Mutational analysis of a nanobody directed at phenylphosphate carboxylase subunit delta

The target was phenylphosphate carboxylase subunit delta from Phycisphaerae, with the sequence: MMPTADQVNTLVVDVDGVLTDGAIHVHENGTQSVRFCVKDGLGLVRWRESGRTLVAITGRDRPEVKDRLASLGFHAVRTGVKDKALTLQEVAKTLDLSCASMIAVGDDLPDLDMFALAGFSACPADAVMAVREQAGTVLEAPGGHGAIRELVDRILGSGVSTP

The starting binder was a 120-residue nanobody (VHH): QVQLQESGGGLVQPGGSLRLSCAASGFLIQDALMNWVRQAPEKGLEWVSAILPISGFTYYKDSVKGRFTVSRDNAKNTLYLQMNSLKPEDAAQYYCAKGKYLGSLDLDYRGQGTQVTVSS

Modelled complex:
């Protein structure tokens, strides 16, 4: 079930397949790029400006991703993560947060441990089957195409029921 | 169709041991937060232990730490609870359960349970 605004104070997101569509563009010169959705960016800013906490936990460790997250004002960023459960517990302790008041968003198997710890969970529409079956809410938007914006708007807009 | 079938309960003396099993069908336990919960007569459900889906980390209620061990065999889709040094206060109906988040009694599914009785 989608939490109400009073039930959550922390948004924990994976990057690949959540803030991005999960694609990696491999260029002829050997460089790589990923694409972020600006609608999600505004959603993340609205979340933070409401006095709530932003946390990113990702297995990817890329400077351009860190730079994007820093520009959005994330309170904690953990990259290169092998164990998302241990990392989430560490962040919760460091920031004095309760996992019961967190909503975790993930799209693939490593994110299932975050779902098990957080009081609430959601996934983009194109998450893998196992994640869609375990998430508390399956969003209508796919990853990298407004899923996080949809989530924030539904929580902070005092949103009436899902479609 | 989801089914959870517990077994292995019985009567033991204080200090004894039992091993509970829970055969799951209709979903993969490796993808889920799997729990043991229990209910003593005229009491509410009590969370006992859990195992995380991906990492396999285990968690326990304080009163059972060091005595109980939760484990799973993903190939058999089976959850286990090894209970050692059993005490009268451990007597209860034990349920295997798929849960929403750690430590919560908000369960998606649970089985019919298996009875553990501890008496002198």
């Amino acid at each position: 079930m989608m939490p109400t605004a009073d039930q959550v104070n922390t948004l924990v997101v994976d990057v690949d397949g959540v803030l991005t569509d999960g694609a990696i563009h491999v260029h002829e010169n050997g460089t790589q790029s990923v694409r972020f959705c600006v609608k999600d960016g505004l959603g993340l800013v609205r979340w933070r400006e409401s006095g709530r906490t932003l946390v990113a936990i990702t297995g990817r460790d890329r400077p351009e991703v860190k730079d994007r997250l820093a520009s959005l004002g994330f309170h904690a960023v953990r990259t290169g993560v092998k164990d998302k459960a241990l990392t989430l517990q560490e962040v919760a302790k460091t920031l004095d947060l309760s996992c019961a008041s967190m909503i975790a968003v993930g799209d693939d198997l490593p994110d299932l441990d975050m779902f098990a710890l957080a009081g609430f969970s959601a996934c983009p529409a194109d998450a893998v089957m196992a994640v869609r079956e375990q998430a508390g809410t399956v969003l209508e938007a796919p990853g990298g195409h407004g899923a996080i914006r949809e989530l924030v708007d539904r929580i902070l807009g005092s949103g009436v029921s899902t479609p | 169709q989801v089914q959870l079938q517990e077994s292995g309960g019985g009567l033991v003396q204080p200090g004894g041991s039992l091993r509970l099993s829970c055969a799951a069908s209709g979903f993969l336990i490796q993808d889920a937060l799997m729990n043991w919960v229990r209910q003593a007569p005229e009491k509410g459900l009590e969370w006992v232990s859990a195992i995380l889906p991906i990492s396999g980390f285990t968690y326990y209620k304080d009163s059972v730490k060091g005595r109980f061990t939760v484990s799973r065999d993903n190939a058999k889709n089976t959850l286990y609870l090894q209970m050692n040094s059993l005490k009268p206060e451990d007597a209860a109906q034990y349920y295997c359960a798929k849960g929403k988040y750690l430590g919560s009694l908000d369960l998606d599914y649970r089985g019919q349970g298996t009875q553990v009785t501890v008496s002198s």

Residues were numbered sequentially along each chain, without an antibody numbering scheme. The site centred on a largely helical stretch of the target from L109 to L117, flanked by D83, Q89, Q134 and the loop residues A118 and G119. The binder's CDR2 lay against target L109, L112 and D113, its CDR1 touched L112 and A116, and its CDR3 reached A116 through G119 and Q134.

All structures were computer models, and every effect on binding was predicted from them rather than measured. Each variant was made from, and compared with, the best design so far, termed the parent.

Introducing A32->P and L52->I into the binder sharply lowered its predicted affinity. In the parent, A32 of CDR1 only grazed target Q134, while L52 of CDR2 rested against target D113. The variant could not be placed reliably on the target. Proline may have distorted CDR1, or the β-branched isoleucine may have fitted poorly, but the two effects were not separable.

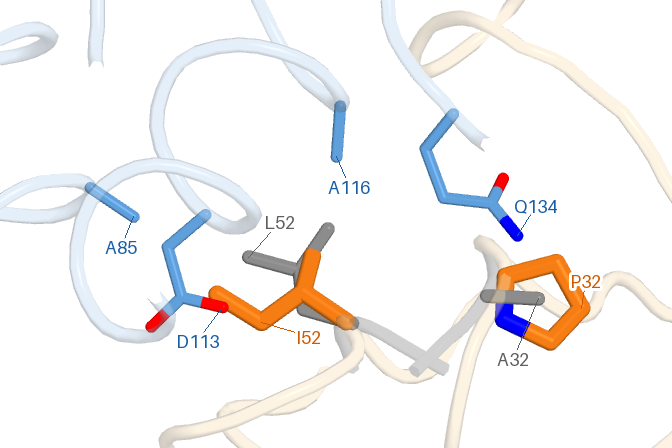
A32->P and L52->I near target A85, D113, A116 and Q134, with old side chains in gray, new ones in orange and target residues in blue. Here and below, any dashes link polar atoms that lie close in one sampled model; some don't hold up in repeat predictions, and the text doesn't count them.

Adding Y101->E to the binder was predicted to make binding much weaker. This CDR3 tyrosine had lain against target A118 and G119, and no dependable binding mode emerged with glutamate. That small, uncharged patch probably suited a flat ring better than a carboxylate, which is costly to remove from water.

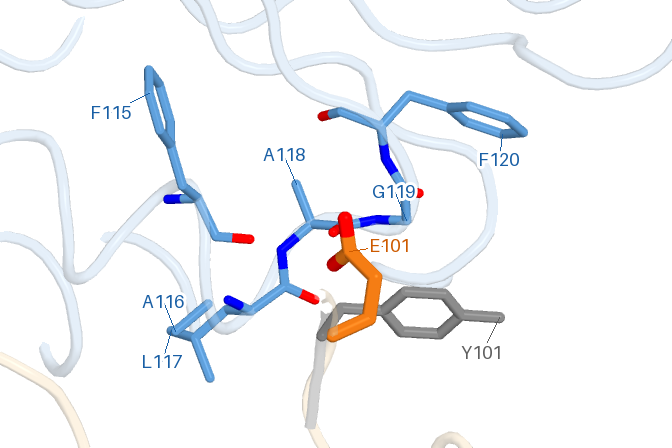
Y101->E, overlaid on the parent's pose, beside target F115 through F120.

With I54->R and K100->A, the binder was expected to bind far less tightly. I54 of CDR2 had nestled among target L109, P110, L112 and D113, with a backbone hydrogen bond to D113, whereas K100 of CDR3 merely brushed target F115 and A116. The variant's placement was uncertain. A charge in the mostly nonpolar niche was a plausible cause, although losing the lysine may have contributed.

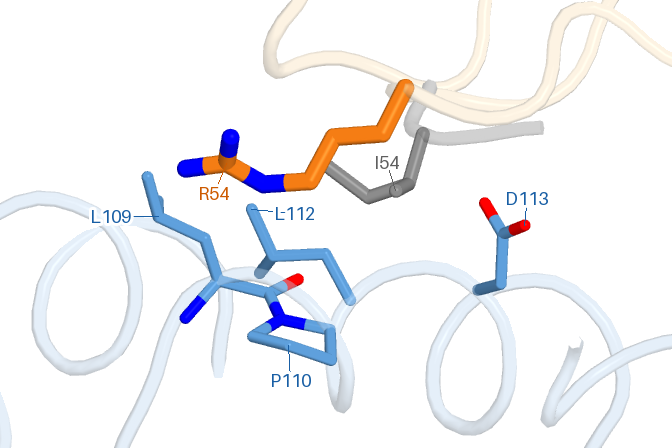
I54->R, overlaid on the parent's pose, among target L109, P110, L112 and D113.

Swapping in I54->R and S55->D gave a much weaker predicted binder. S55 of CDR2 had hydrogen-bonded to target D113 through both backbone and side chain. No convincing complex was obtained, but aspartate would presumably have faced a like charge there, compounding any mismatch from the arginine.

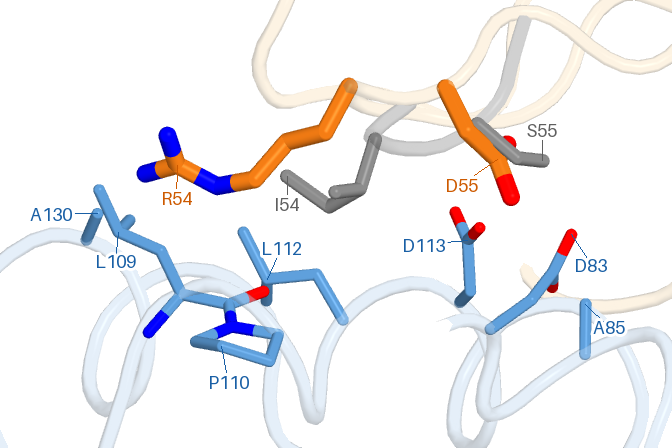
I54->R and S55->D, overlaid on the parent's pose, near target D83, L109, L112 and D113.

F57->K and D106->E, when compared with the parent, produced tighter predicted binding. F57 of CDR2 had held its ring against the acidic target D83, and lysine replaced that contact with a salt bridge. Binder position 106 in CDR3 made no lasting contact as either acid. The new charge pair was thus the likelier explanation, though it was not tested alone. Both mutations were carried forward.

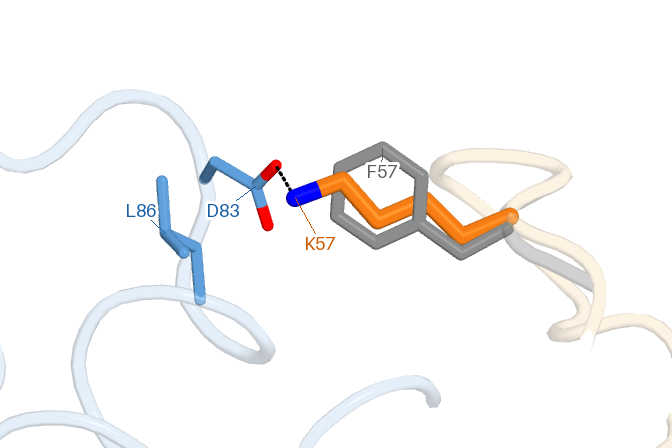
F57->K beside target D83 and L86.

After Y59->R and Y101->F, the binder was predicted to hold the target far more loosely than the new parent did. Arginine preserved the hydrogen bond from CDR2 to target Q89. Y101 had touched target A100, A118 and G119, while phenylalanine lay on G119 and F120. Elsewhere, binder D31 moved from target L112 to A130, and binder K100 gained a hydrogen bond to the backbone of target E133. Binder P53 and I54 lost target D113 and P110, respectively. The interface appeared to have shifted, but neither mutation could be singled out.

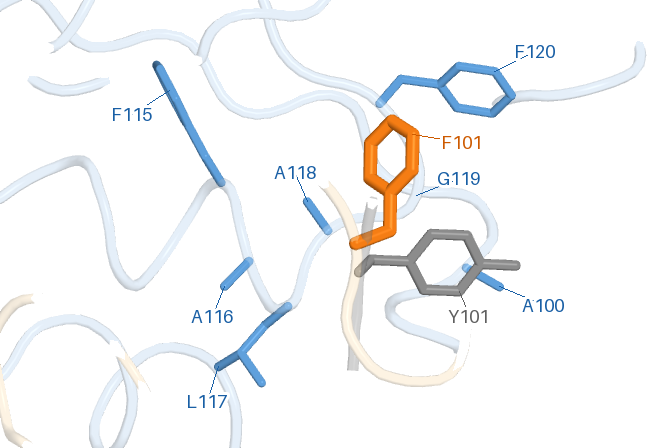
Y101->F with target A100 and F115 through F120.

Introducing A32->L and L52->R greatly lowered the binder's computed affinity. Both mutations enlarged side chains, one near target Q134 and the other against target D113, and the model found no trustworthy orientation. Although arginine might in principle have paired with D113, there may have been too little room at one or both positions.

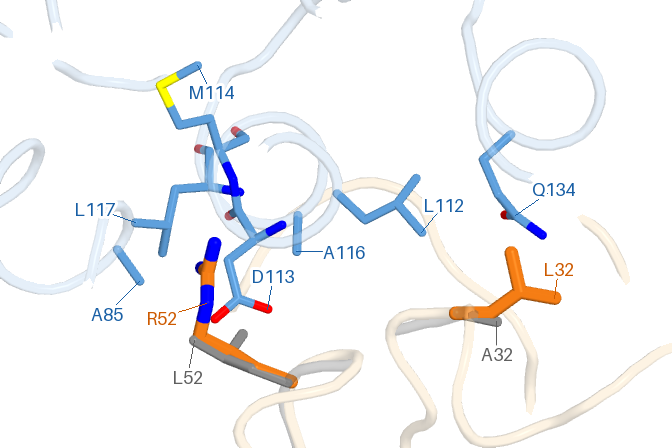
A32->L and L52->R, overlaid on the parent's pose, near target D113, A116, L117 and Q134.

Adding A32->N and S55->Q was expected to weaken binding considerably. The binder adopted a different pose, in which N32 had no stable partner. Q55 still hydrogen-bonded to target D113, and also touched L112 and bonded to the L109 backbone, but the bond from its own backbone to D113 was gone. The short serine seemed better suited to holding that aspartate closely.

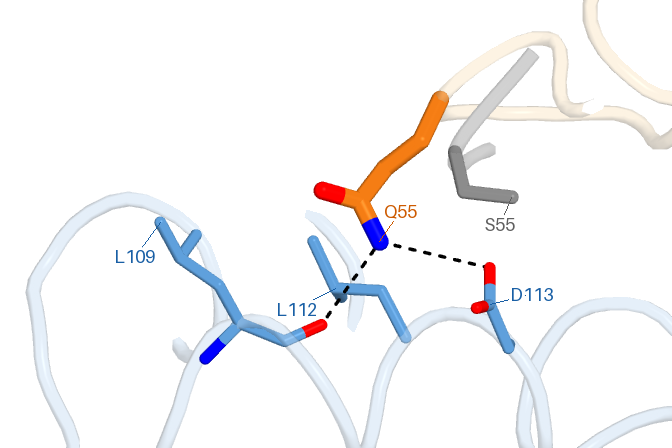
S55->Q with target L109, L112 and D113, the parent overlaid on the variant's pose.

With I54->L alone, the binder was expected to bind much less tightly. Leucine kept the backbone hydrogen bond to target D113 and the contacts with L109 and P110, but no longer packed against L112 or D113. Since leucine and isoleucine are isomers, the niche apparently required a particular shape as well as hydrophobicity.

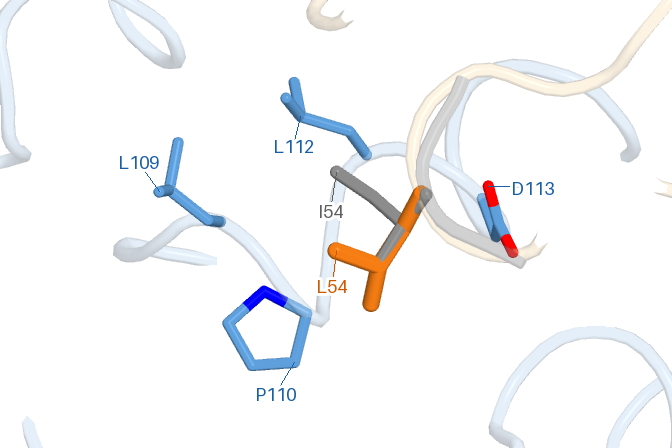
I54->L among target L109, P110, L112 and D113.

Swapping in I54->R and S55->R left a far weaker binder in the prediction. As with the earlier R54 variants, no reliable pose was found. A positive charge near target D113 evidently did not make up for the isoleucine's packing and the serine's hydrogen bonding, perhaps because adjacent arginines were too bulky.

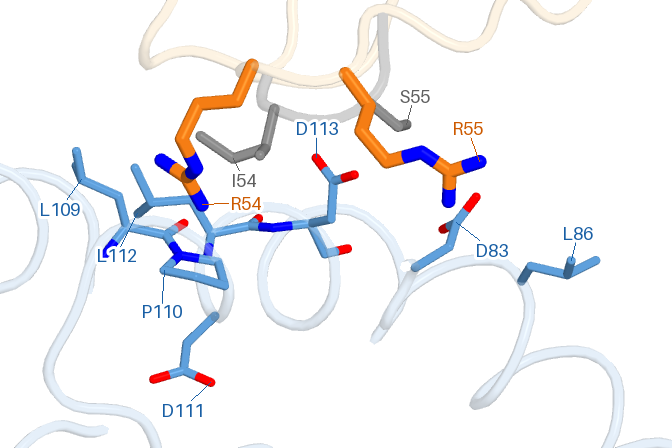
I54->R and S55->R, overlaid on the parent's pose, near target D83, L86 and L109 through D113.

I54->Y, when compared with the parent, produced much looser modelled binding. Like leucine, tyrosine retained target L109, P110 and the backbone bond to D113 while giving up the packing on L112 and D113. Binder D31 also lost target L112, and binder P53 lost target D113, suggesting that the large ring displaced its neighbours.

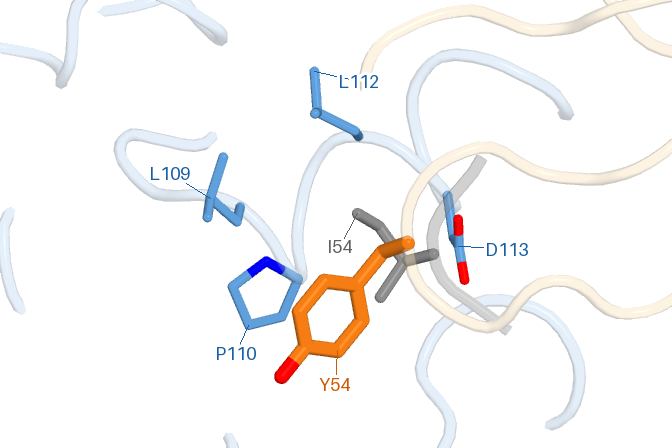
I54->Y among target L109, P110, L112 and D113.

After G56->A, the binder was predicted to hold the target more tightly than the parent did. Neither residue at this CDR2 position made a persistent contact, and binder P53 lost its contact with target D113, so the contacts did not explain the gain. Alanine may have stiffened the loop. The mutation was retained.

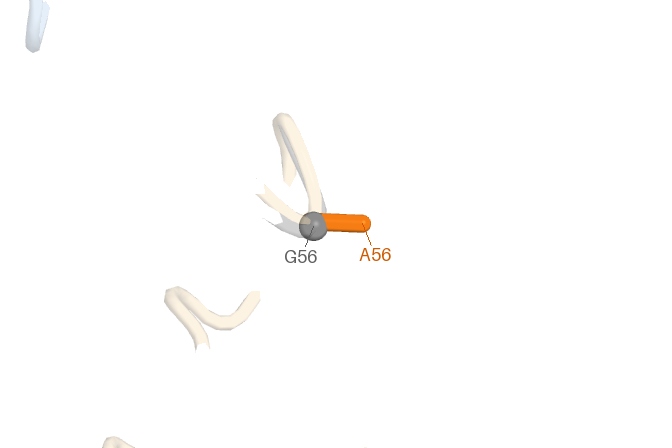
G56->A, with no target residue near enough to be drawn.

Introducing D31->Y and S104->R raised the binder's predicted affinity. D31 of CDR1 had touched only target L112, whereas tyrosine spread across the nonpolar L109, L112 and A130. S104 of CDR3 had lacked a steady partner, but the longer arginine hydrogen-bonded to the backbone of target G119. Binder L52, K57 and G99 gained contacts with target L117, A85 and Q134, respectively, while binder P53, I54 and Y101 lost target A116, P110 and A100. Either mutation could have supplied the benefit, and both passed into the parent.

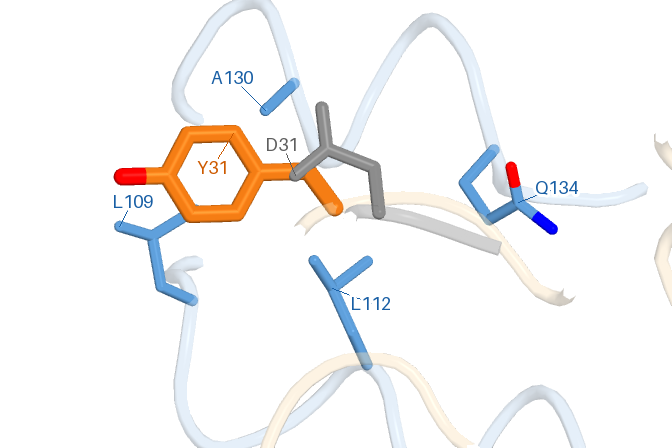
D31->Y with target L109, L112, A130 and Q134.

Adding Y31->F and L102->D was predicted to make binding much weaker. Phenylalanine covered the same target residues as tyrosine. In CDR3, however, L102 had formed a main-chain hydrogen bond with the backbone of target A116, and aspartate made no lasting contact. The bonds from binder K98 and G99 to target Q134 also vanished, as did the contact of binder K57 with target A85, although binder K100 gained a bond to the backbone of target F115. This pattern suggested, without proving, that the aspartate had unsettled CDR3.

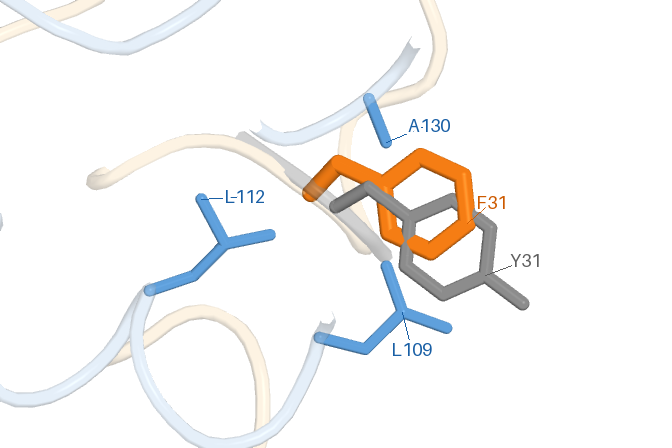
Y31->F with target L109, L112 and A130.

With L33->I and L102->M, the binder was expected to bind far less tightly. I33 of CDR1 still touched target A116, and M102 kept the backbone bond to A116 while also packing against it, so local contacts explained little. Farther away, binder K57 gained target L86, but binder Y31 lost target L112 and binder K100 lost target A135 and G136. Altered shapes around A116 may have nudged the neighbouring loops.

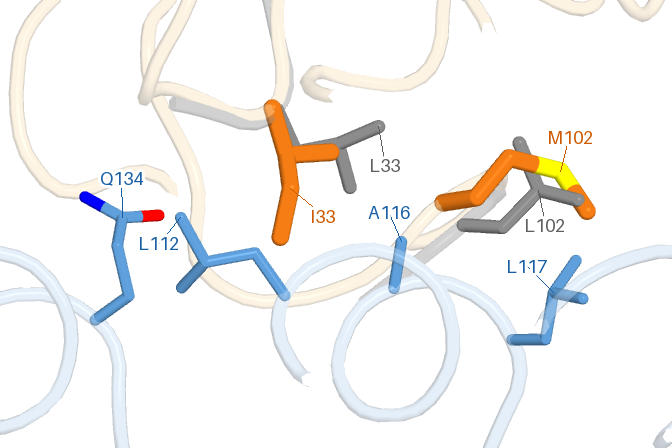
L33->I and L102->M near target L112, A116, L117 and Q134.

The best design overall carried D31->Y, G56->A, F57->K, S104->R and D106->E. Its interface was modelled with confidence, and its predicted binding was far stronger than that of the starting nanobody. Its sequence was: QVQLQESGGGLVQPGGSLRLSCAASGFLIQYALMNWVRQAPEKGLEWVSAILPISAKTYYKDSVKGRFTVSRDNAKNTLYLQMNSLKPEDAAQYYCAKGKYLGRLELDYRGQGTQVTVSS

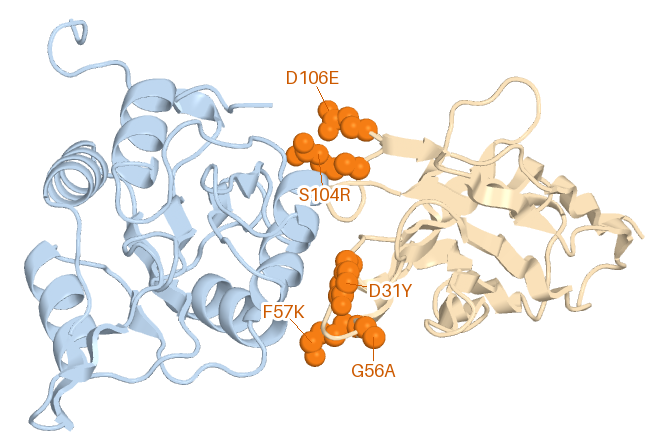
The whole final complex, with the target in pale blue, the binder in pale orange and side chains that differ from the start as orange spheres.

Taken together, the predictions favored a binder whose CDR2 fitted closely around target L109, L112 and D113, with leucine at 52, β-branched isoleucine at 54, a small hydrogen-bonding serine at 55 and alanine rather than glycine at 56. Around this core, on the evidence of paired mutations, they favored an aromatic residue at binder position 31 over target L109, L112 and A130, a lysine at 57 opposite target D83, and an arginine at 104 reaching the backbone of target G119. They also favored keeping binder L33 and L102 at target A116, binder Y59 at target Q89, and binder Y101, which in the final model lay on target G119 and F120 and hydrogen-bonded to S121. They disfavored acidic residues at binder positions 55, 101 and 102, arginine at 52, 54, 55 and 59, and replacements for A32, although most of these were seen only alongside another mutation. Even conservative exchanges in the core were best avoided, most clearly at I54.